# Side chains at the interface of a minibinder and the Epsin-1 ENTH domain

The target, the ENTH domain of human Epsin-1: NIVHNYSEAEIKVREATSNDPWGPSSSLMSEIADLTYNVVAFSEIMSMIWKRLNDHGKNWRHVYKAMTLMEYLIKTGSERVSQQCKENMYAVQTLKDFQYVDRDGKDQGVNVREKAKQLVALLRDEDRLREER

The starting design, a 69-residue minibinder: GESLLERMRRATRALRENPGETTKEQAMELYVELRNALNRAEAAGDPEADEIAEAFKEFDEAAKRFMQQ

Folding the sequences together gives this model.
């Protein structure tokens, strides 16, 4: 997009959450995780993730991959990632009810709903463990 | 009746202008309802789907601000 000057961090997140039928590589996600330790890059990464998470149903792959990346970053990136996700838990929780049936009649929304359940469980488990310290 | 586009705009105004009239639980239920309605409009080939999606972006911004209060 020539009218937008995306930063390195934003470019990587857009690539990781593309419409490609395959998932993002672990090396790309690892690069993004390293960037989460930089305050400016962190803000750009999370902003782009939330934008992709709120995409509409025909772009369900954007939503699914945003959760995949979010899950990876919670496990491997800055602690700020999980903290921001917990502060916005409601947005992830709404995805447990995401509905989208494509033109072939296939329920693609199930992929999003199941991933959302996994992500909510991860965030709640991490929150409980932190409180027990 | 009220179109989905009008409903999204009304919901956005309600959260921005009269936040005390909506609980956080009600806002979450509305969010789920409106996103799924947008998804259905897109699947059906609604000619207004892009405009509805833009209205949903505005609603999303209002809902996020509302939930952080």
């Amino acid at each position: 997009n020539i009218v937008h000057n995306y930063s390195e961090a934003e470019i990587k997140v857009r690539e990781a959450t593309s419409n490609d039928p395959w998932g993002p590589s672990s090396s790309l996600m690892s690069e993004i995780a390293d960037l989460t330790y930089n305050v400016v890059a962190f803000s750009e990464i999370m902003s782009m993730i939330w934008k992709r998470l709120n995409d509409h149903g025909k772009n369900w792959r954007h939503v699914y991959k945003a959760m995949t990346l979010m899950e990876y970053l919670i496990k491997t990136g800055s602690e700020r990632v999980s903290q921001q996700c917990k502060e916005n838990m409601y947005a992830v929780q709404t995805l447990k009810d995401f509905q989208y049936v494509d033109r072939d009649g296939k329920d693609q929304g199930v992929n999003v709903r199941e991933k959302a359940k996994q992500l909510v469980a991860l965030l709640r488990d991490e929150d409980r463990l932190r409180e027990e310290r | 009746g009220e179109s989905l586009l009008e409903r999204m705009r009304r919901a956005t105004r309600a959260l921005r202008e009269n936040p005390g009239e909506t609980t956080k639980e009600q806002a979450m239920e509305l969010y789920v309802e409106l996103r799924n309605a947008l998804n259905r409009a897109e699947a059906a080939g609604d000619p207004e789907a892009d405009e509805i999606a833009e209205a949903f972006k505005e609603f999303d911004e209002a809902a996020k601000r509302f939930m952080q209060q």

The site combined a helical surface of the target, including N54, N88, Y90, T94 and D97, with loops carrying H56 to K58 and F98 to R103. Binder helix 2 ran across both, with M28, Y31 and V32 on the helical surface and N36, L38, N39 and E42 at the loops. Binder helix 3 and the tail after it reached target N54, H56, N88 and Y90.

All structures and binding effects here came from computation, not measurement. Each candidate was made from the best design so far, called the parent, and compared with it. Below, target residues are labelled as such, and all others belong to the binder.

## 1. L38Y, E42T and F56Y

Applied to the starting design, L38Y, E42T and F56Y yielded a far looser predicted binder. L38 had rested against target H56, while E42 hydrogen-bonded to that histidine and to the backbone of target G57 and K58. F56 had only grazed target N54. The candidate could not be placed reliably, so crowding of the loop by Y38 was just one possible cause. The parent was kept.

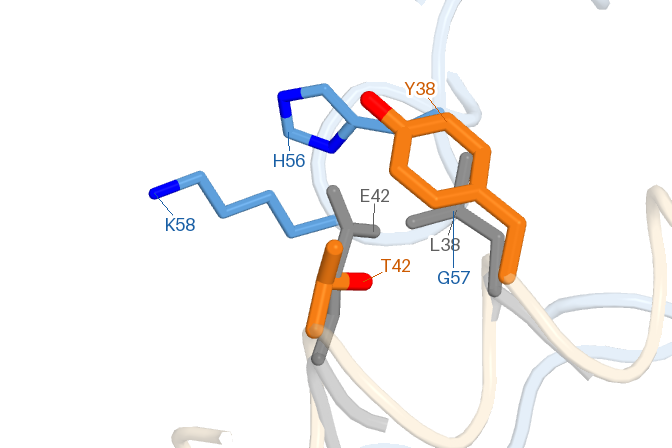
E42T and L38Y beside target H56, G57 and K58, with old side chains in gray, new ones in orange and target residues in blue. Throughout, dashed lines are the polar contacts of just the one model drawn; the text follows the consensus of the predictions, so the two can differ.

## 2. V32I and M67L

The conservative pair V32I and M67L weakened predicted binding and was not kept. I32 lay against target T94 and D97 as valine had, and L67 stayed on target Y90. Nearby, Y31 lost its hydrogen bond to target N54, and R35 switched its bonds from target T94 to target N54 and the L53 backbone. That rearrangement may have mattered, since the mutated residues' own contacts explained little.

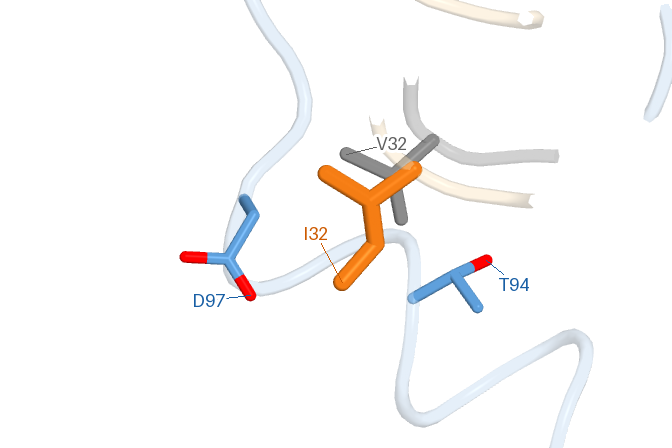
V32I with target T94 and D97.

## 3. K24R, Y31V and V32I

The candidate carrying K24R, Y31V and V32I was predicted to bind more tightly and became the parent. V31 gave up the tyrosine's hydrogen bond to target N54 but remained on target T94. I32 kept valine's contacts, and R24 made no lasting ones. M28 now reached target T94, while R35 lost part of its hold there. Aliphatic side chains may have fitted well around the threonine's methyl group, though no mutation was tested alone.

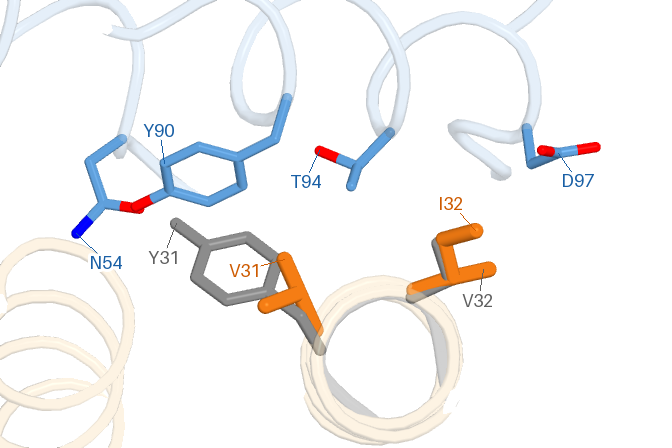
V32I and Y31V with target N54, Y90, T94 and D97.

## 4. M28I, V31Y and R65Y

Introduced together, M28I, V31Y and R65Y were roughly neutral for predicted binding, and the parent stayed. M28 had stretched across target Y90, Q93 and T94, whereas the shorter, branched I28 only brushed target Y90 and T94. Y31 regained its hydrogen bond to target N54 as D60 lost its own, and R35 changed partners. Position 65 remained outside the interface. These gains and losses may have cancelled.

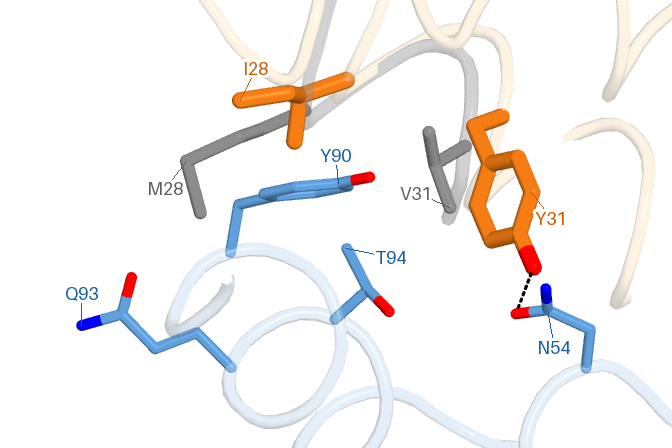
M28I and V31Y with target N54, Y90, Q93 and T94.

## 5. E48L and D60S

With E48L and D60S in place, the target was predicted to be engaged better, and both were carried forward. Loop position 48 had no stable contact before or after. On helix 3, D60 had packed against and hydrogen-bonded to target N54, while S60 merely skimmed target N54 and Y90. Stripping water from a carboxylate can cost more than a hydrogen bond repays, which may explain the gain, although E48L could also have contributed.

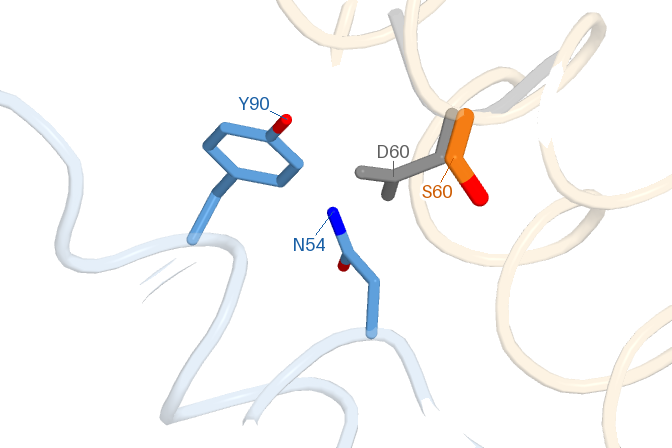
D60S with target N54 and Y90.

## 6. N39H and K64W

N39H and K64W gave a far looser binder in the prediction and were dropped. H39 preserved asparagine's hydrogen bonds to the backbone of target G57 and Q99 and also touched target F98. W64 kept a backbone hydrogen bond to target Y90 and added packing on target N54, Y90 and A91. The contacts did not explain so large a loss, though the bulkier rings may have strained the fit.

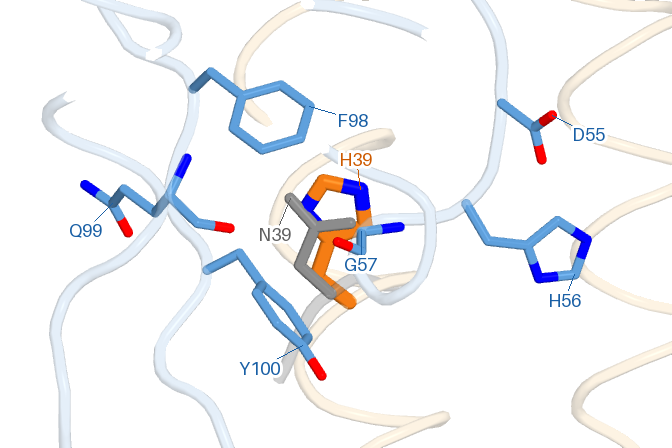
N39H with target D55, H56, G57, F98, Q99 and Y100.

## 7. A11T, E61K and M67L

A11T on helix 1, with E61K and M67L on helix 3, strengthened predicted binding, and this candidate became the parent. Positions 11 and 61 had no persistent target contact. L67 covered target A91 as well as Y90, R24 settled on target Y90, and Q69 formed a backbone-to-backbone hydrogen bond with target E87, although K64 lost its backbone bond. Better seating of the C-terminal end was plausible, but M67L had also appeared in the lower-ranked candidate 2 and could not take sole credit.

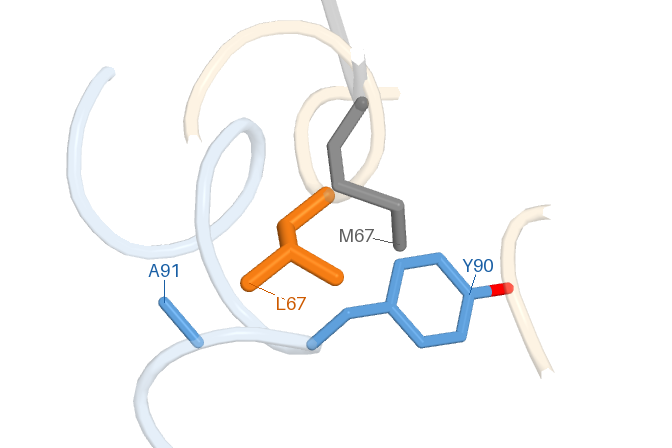
M67L with target Y90 and A91.

## 8. R40T, E42Q and Q68S

Carrying R40T, E42Q and Q68S, the binder was expected to be looser than the parent, which was retained. Q42 still held target H56 but lost the hydrogen bond to the target G57 backbone and the packing on target K58. T40 lost a faint contact with target Q99. S68 kept the bond to target N88, while Q69 lost its packing. Either the loop grip or the tail could have accounted for the decline.

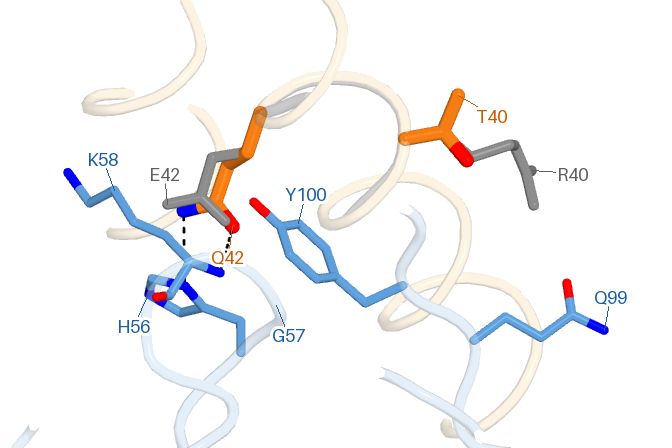
E42Q and R40T with target H56, G57, K58, Q99 and Y100.

## 9. R40Q and Q69F

R40Q and Q69F amounted to a near-neutral change in modelled binding and were not adopted. Q40 gave up arginine's light touch on target Q99. F69 left target E87 and Y90, forfeiting the backbone hydrogen bond, and lay against target L53, N54 and A91 instead. New aromatic packing may have offset what the tail lost.

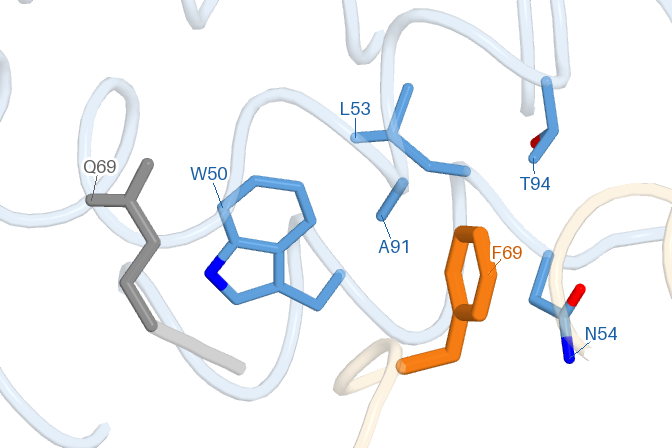
Q69F with target W50, L53, N54, A91 and T94, the old binder overlaid on the new pose.

## 10. I32S and Q68N

With I32S and Q68N, predicted engagement of the target was worse, so the parent stood. I32 had packed against target T94 and D97, and S32 instead hydrogen-bonded to the backbone of the former and the side chain of the latter. The shorter N68 lost the hydrogen bond to target N88. The new polar bonds apparently did not repay the lost packing, the looser tail, or both.

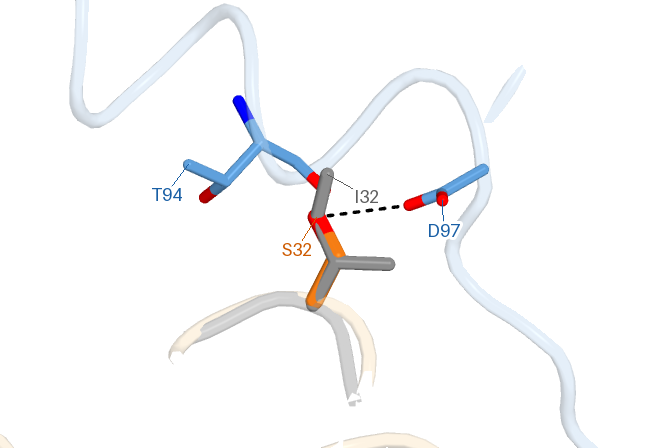
I32S with target T94 and D97.

## 11. G20D and E29Q

Applied to the parent, G20D and E29Q produced a looser predicted binder and were set aside. Neither position held the target before or after. Even so, R24 came off target Y90, M28 came off target T94, and E42 lost its bond to the target K58 backbone, while other contacts formed. Replacing a flexible loop glycine may have shifted helix 2, but direct contacts offered no explanation.

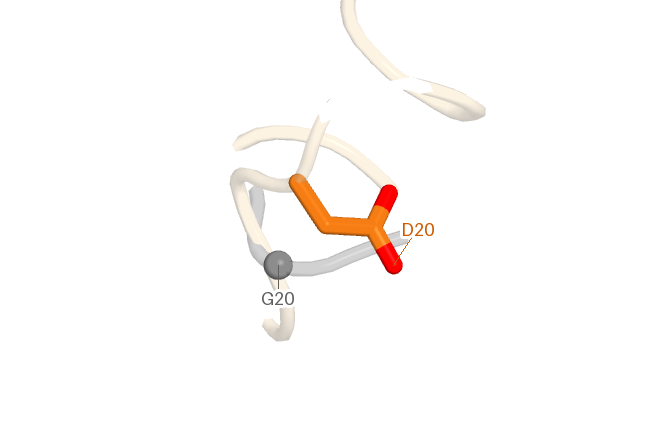
G20D, with the old binder overlaid on the new pose and no target residue near enough to draw.

## 12. E42V, A55S and S60I

Spread over helices 2 and 3, E42V, A55S and S60I left predicted binding about as it was, and the parent remained. V42 lost glutamate's hydrogen bonds yet still packed against target H56 and K58. I60 leaned on target N54, S55 stayed out of contact, and the A43 backbone gained a bond to target R103. The E42 hydrogen bonds thus seemed replaceable, at least alongside these other changes.

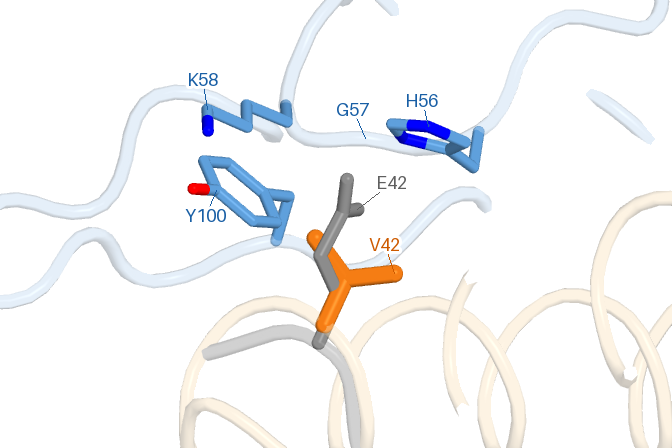
E42V with target H56, G57, K58 and Y100.

## 13. R24K and S60D

The candidate with R24K and S60D was computed to bind far more loosely and was discarded. Both mutations restored starting residues. K24 lost arginine's packing on target Y90, and D60 recovered its hydrogen bond to target N54. The C-terminal end also rearranged, with L67 leaving target A91 and Q69 losing its bond to target E87. Like candidate 5, this suggested a cost for aspartate at 60, though losing the flat guanidinium group beside a tyrosine could also have hurt.

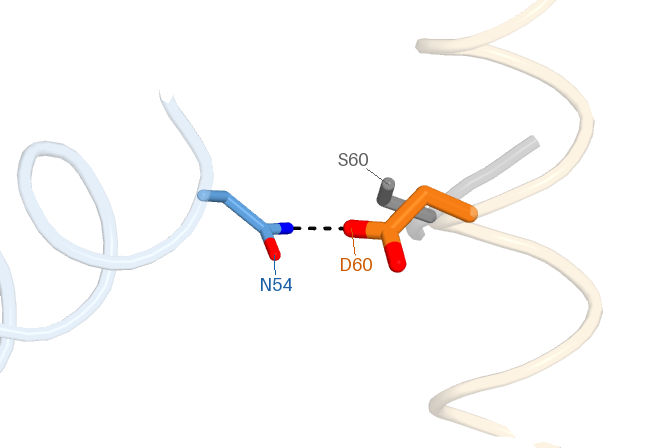
S60D with target N54.

## 14. N36K, N39L and Q69W

Introduced into the parent, N36K, N39L and Q69W were a large setback for predicted binding and were not kept. N36 had hydrogen-bonded to the backbone of target D97 and Q99, N39 to that of target G57 and Q99, and Q69 had lain on target E87 and Y90. No dependable pose emerged. An asparagine side chain both donates and accepts hydrogen bonds, so lysine and leucine were probably poor substitutes, though the tryptophan's share was unknown.

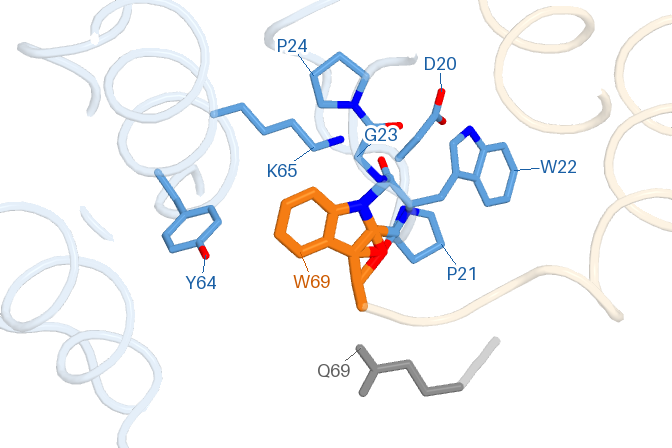
Q69W with target D20, P21, W22, G23, P24, Y64 and K65, the old binder overlaid on the new pose.

## 15. E42Q, F56D and S60L

With E42Q, F56D and S60L in place, the target was expected to be held far less well, and the parent was unchanged. E42 had gripped the target H56 loop, whereas F56 and S60 had scarcely met target N54. The new placement was too uncertain to interpret. One possibility was that F56 supported the binder's own core, where a charged aspartate would be disruptive.

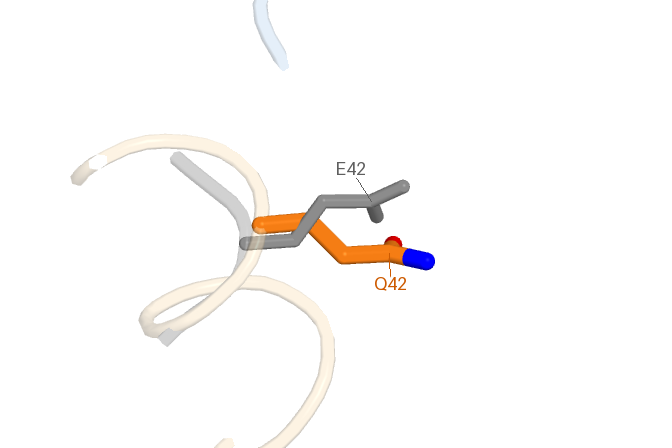
E42Q, with the old binder superimposed on the new pose and no target residue close enough to show.

## 16. R24Y, R35F and N36Y

R24Y, R35F and N36Y yielded a much looser predicted binder and went no further. In the parent, R24 lay on target Y90, R35 hydrogen-bonded to target T94 and packed against target F98, and N36 bonded to the target backbone. The candidate had no trustworthy binding mode. Rigid aromatic rings along helix 2 probably could not reproduce that polar geometry.

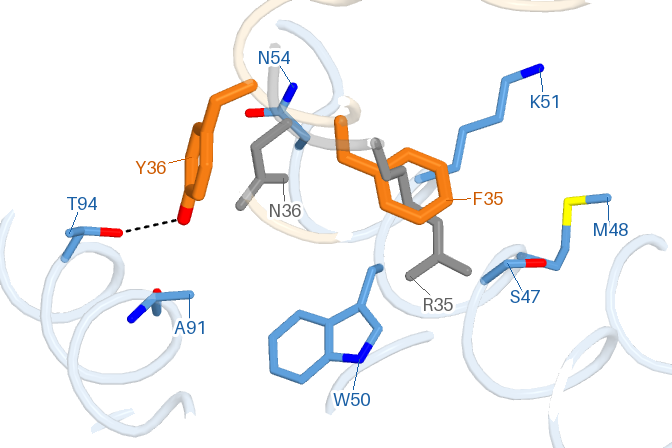
R35F and N36Y with target S47, M48, W50, K51, N54, A91 and T94, the old binder overlaid on the new pose.

## 17. A43G and K64E

A43G on helix 2 and K64E on helix 3 left modelled binding essentially unchanged and were not carried forward. Glycine, like alanine, only grazed target Y100, V101 and R103. E64 lost lysine's marginal contact with target N88, and R24 gained a hydrogen bond to target Y90. Both mutated positions seemed peripheral, which would explain why even a charge reversal was tolerated.

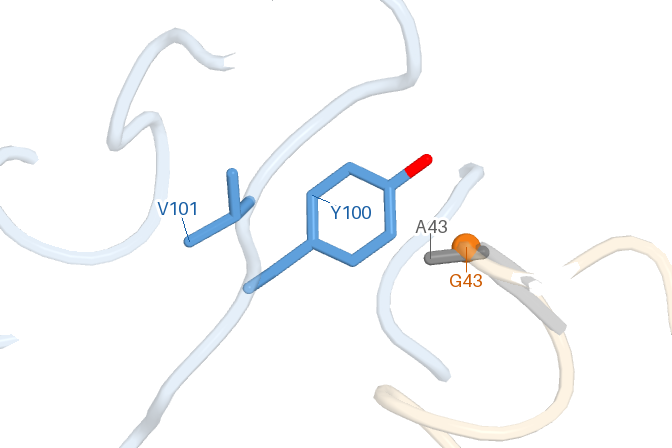
A43G with target Y100 and V101.

## 18. M28Q, R35M and N39Y

Bearing M28Q, R35M and N39Y, the binder was predicted to be far looser than the parent, which stayed. M28 had covered target Y90, Q93 and T94, R35 had bonded to target T94, and N39 had bridged the backbones of target G57 and Q99. No reliable complex was obtained. Making the packing residue polar while removing the guanidinium and amide groups probably mismatched both parts of the site.

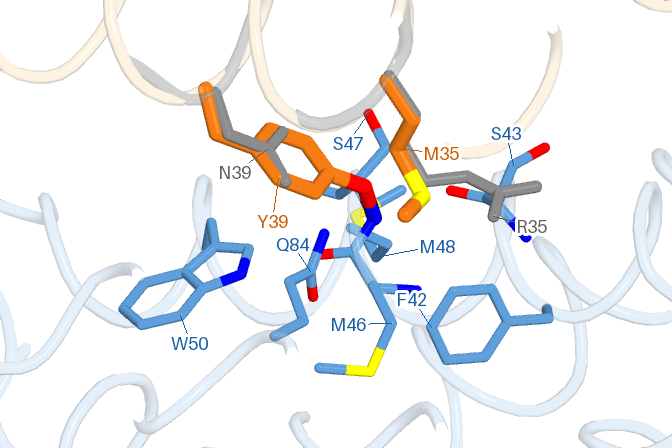
N39Y and R35M with target F42, S43, M46, S47, M48, W50 and Q84, the old binder overlaid on the new pose.

## 19. M28L, N39S and Q69W

M28L, N39S and Q69W were a severe setback for computed binding and were rejected. They altered the packing residue over target Y90 and T94, the bridge between the target loops, and the tail at target E87. The pose was too doubtful to give new contacts. Serine may have been too short to form the bridge, and every candidate that replaced N39 fared far worse, although always with other mutations.

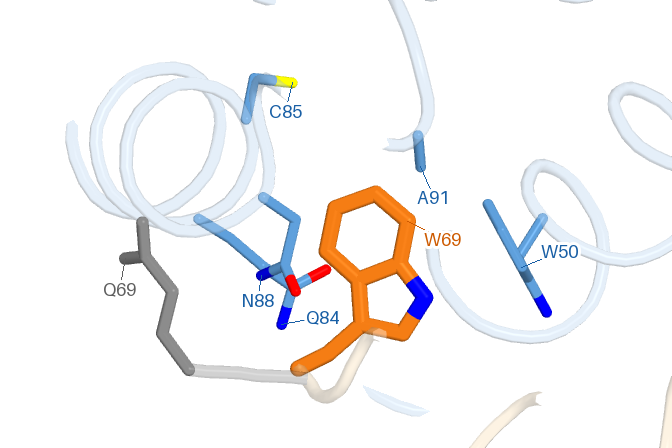
Q69W with target W50, Q84, C85, N88 and A91, the old binder overlaid on the new pose.

## The best design and what the target wants

Candidate 7 was best overall, with a confidently modelled interface and far better predicted binding than the start. It carried A11T, K24R, Y31V, V32I, E48L, D60S, E61K and M67L.

Its sequence: GESLLERMRRTTRALRENPGETTREQAMELVIELRNALNRAEAAGDPLADEIAEAFKEFSKAAKRFLQQ

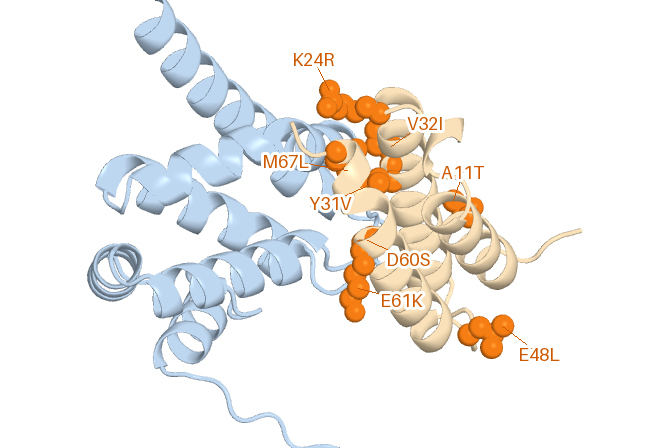
The final complex, with the target in pale blue, the binder in pale orange and side chains that differ from the start as orange spheres.

Because mutations came in groups, preferences at single positions remained inferences. Over the target's helical patch from Y90 to D97, the predictions favored aliphatic packing from M28, V31, I32 and L67, with R24 against target Y90. Toward the loops, they favored specific polar groups: R35 bonding to target T94 beside target F98, and the small amides N36 and N39 meeting the target backbone. L38, E42 and A53 surrounded target H56, with valine tolerated at 42 in one combination, while Q68 and Q69 held the tail at target N88 and E87.

The predictions also favored an uncharged residue such as serine at 60, and allowed some latitude at 40 and 43. They argued against aspartate at 56 or 60, serine at 32, aromatic rings at 35, 36 or 38, and most consistently any replacement of N39.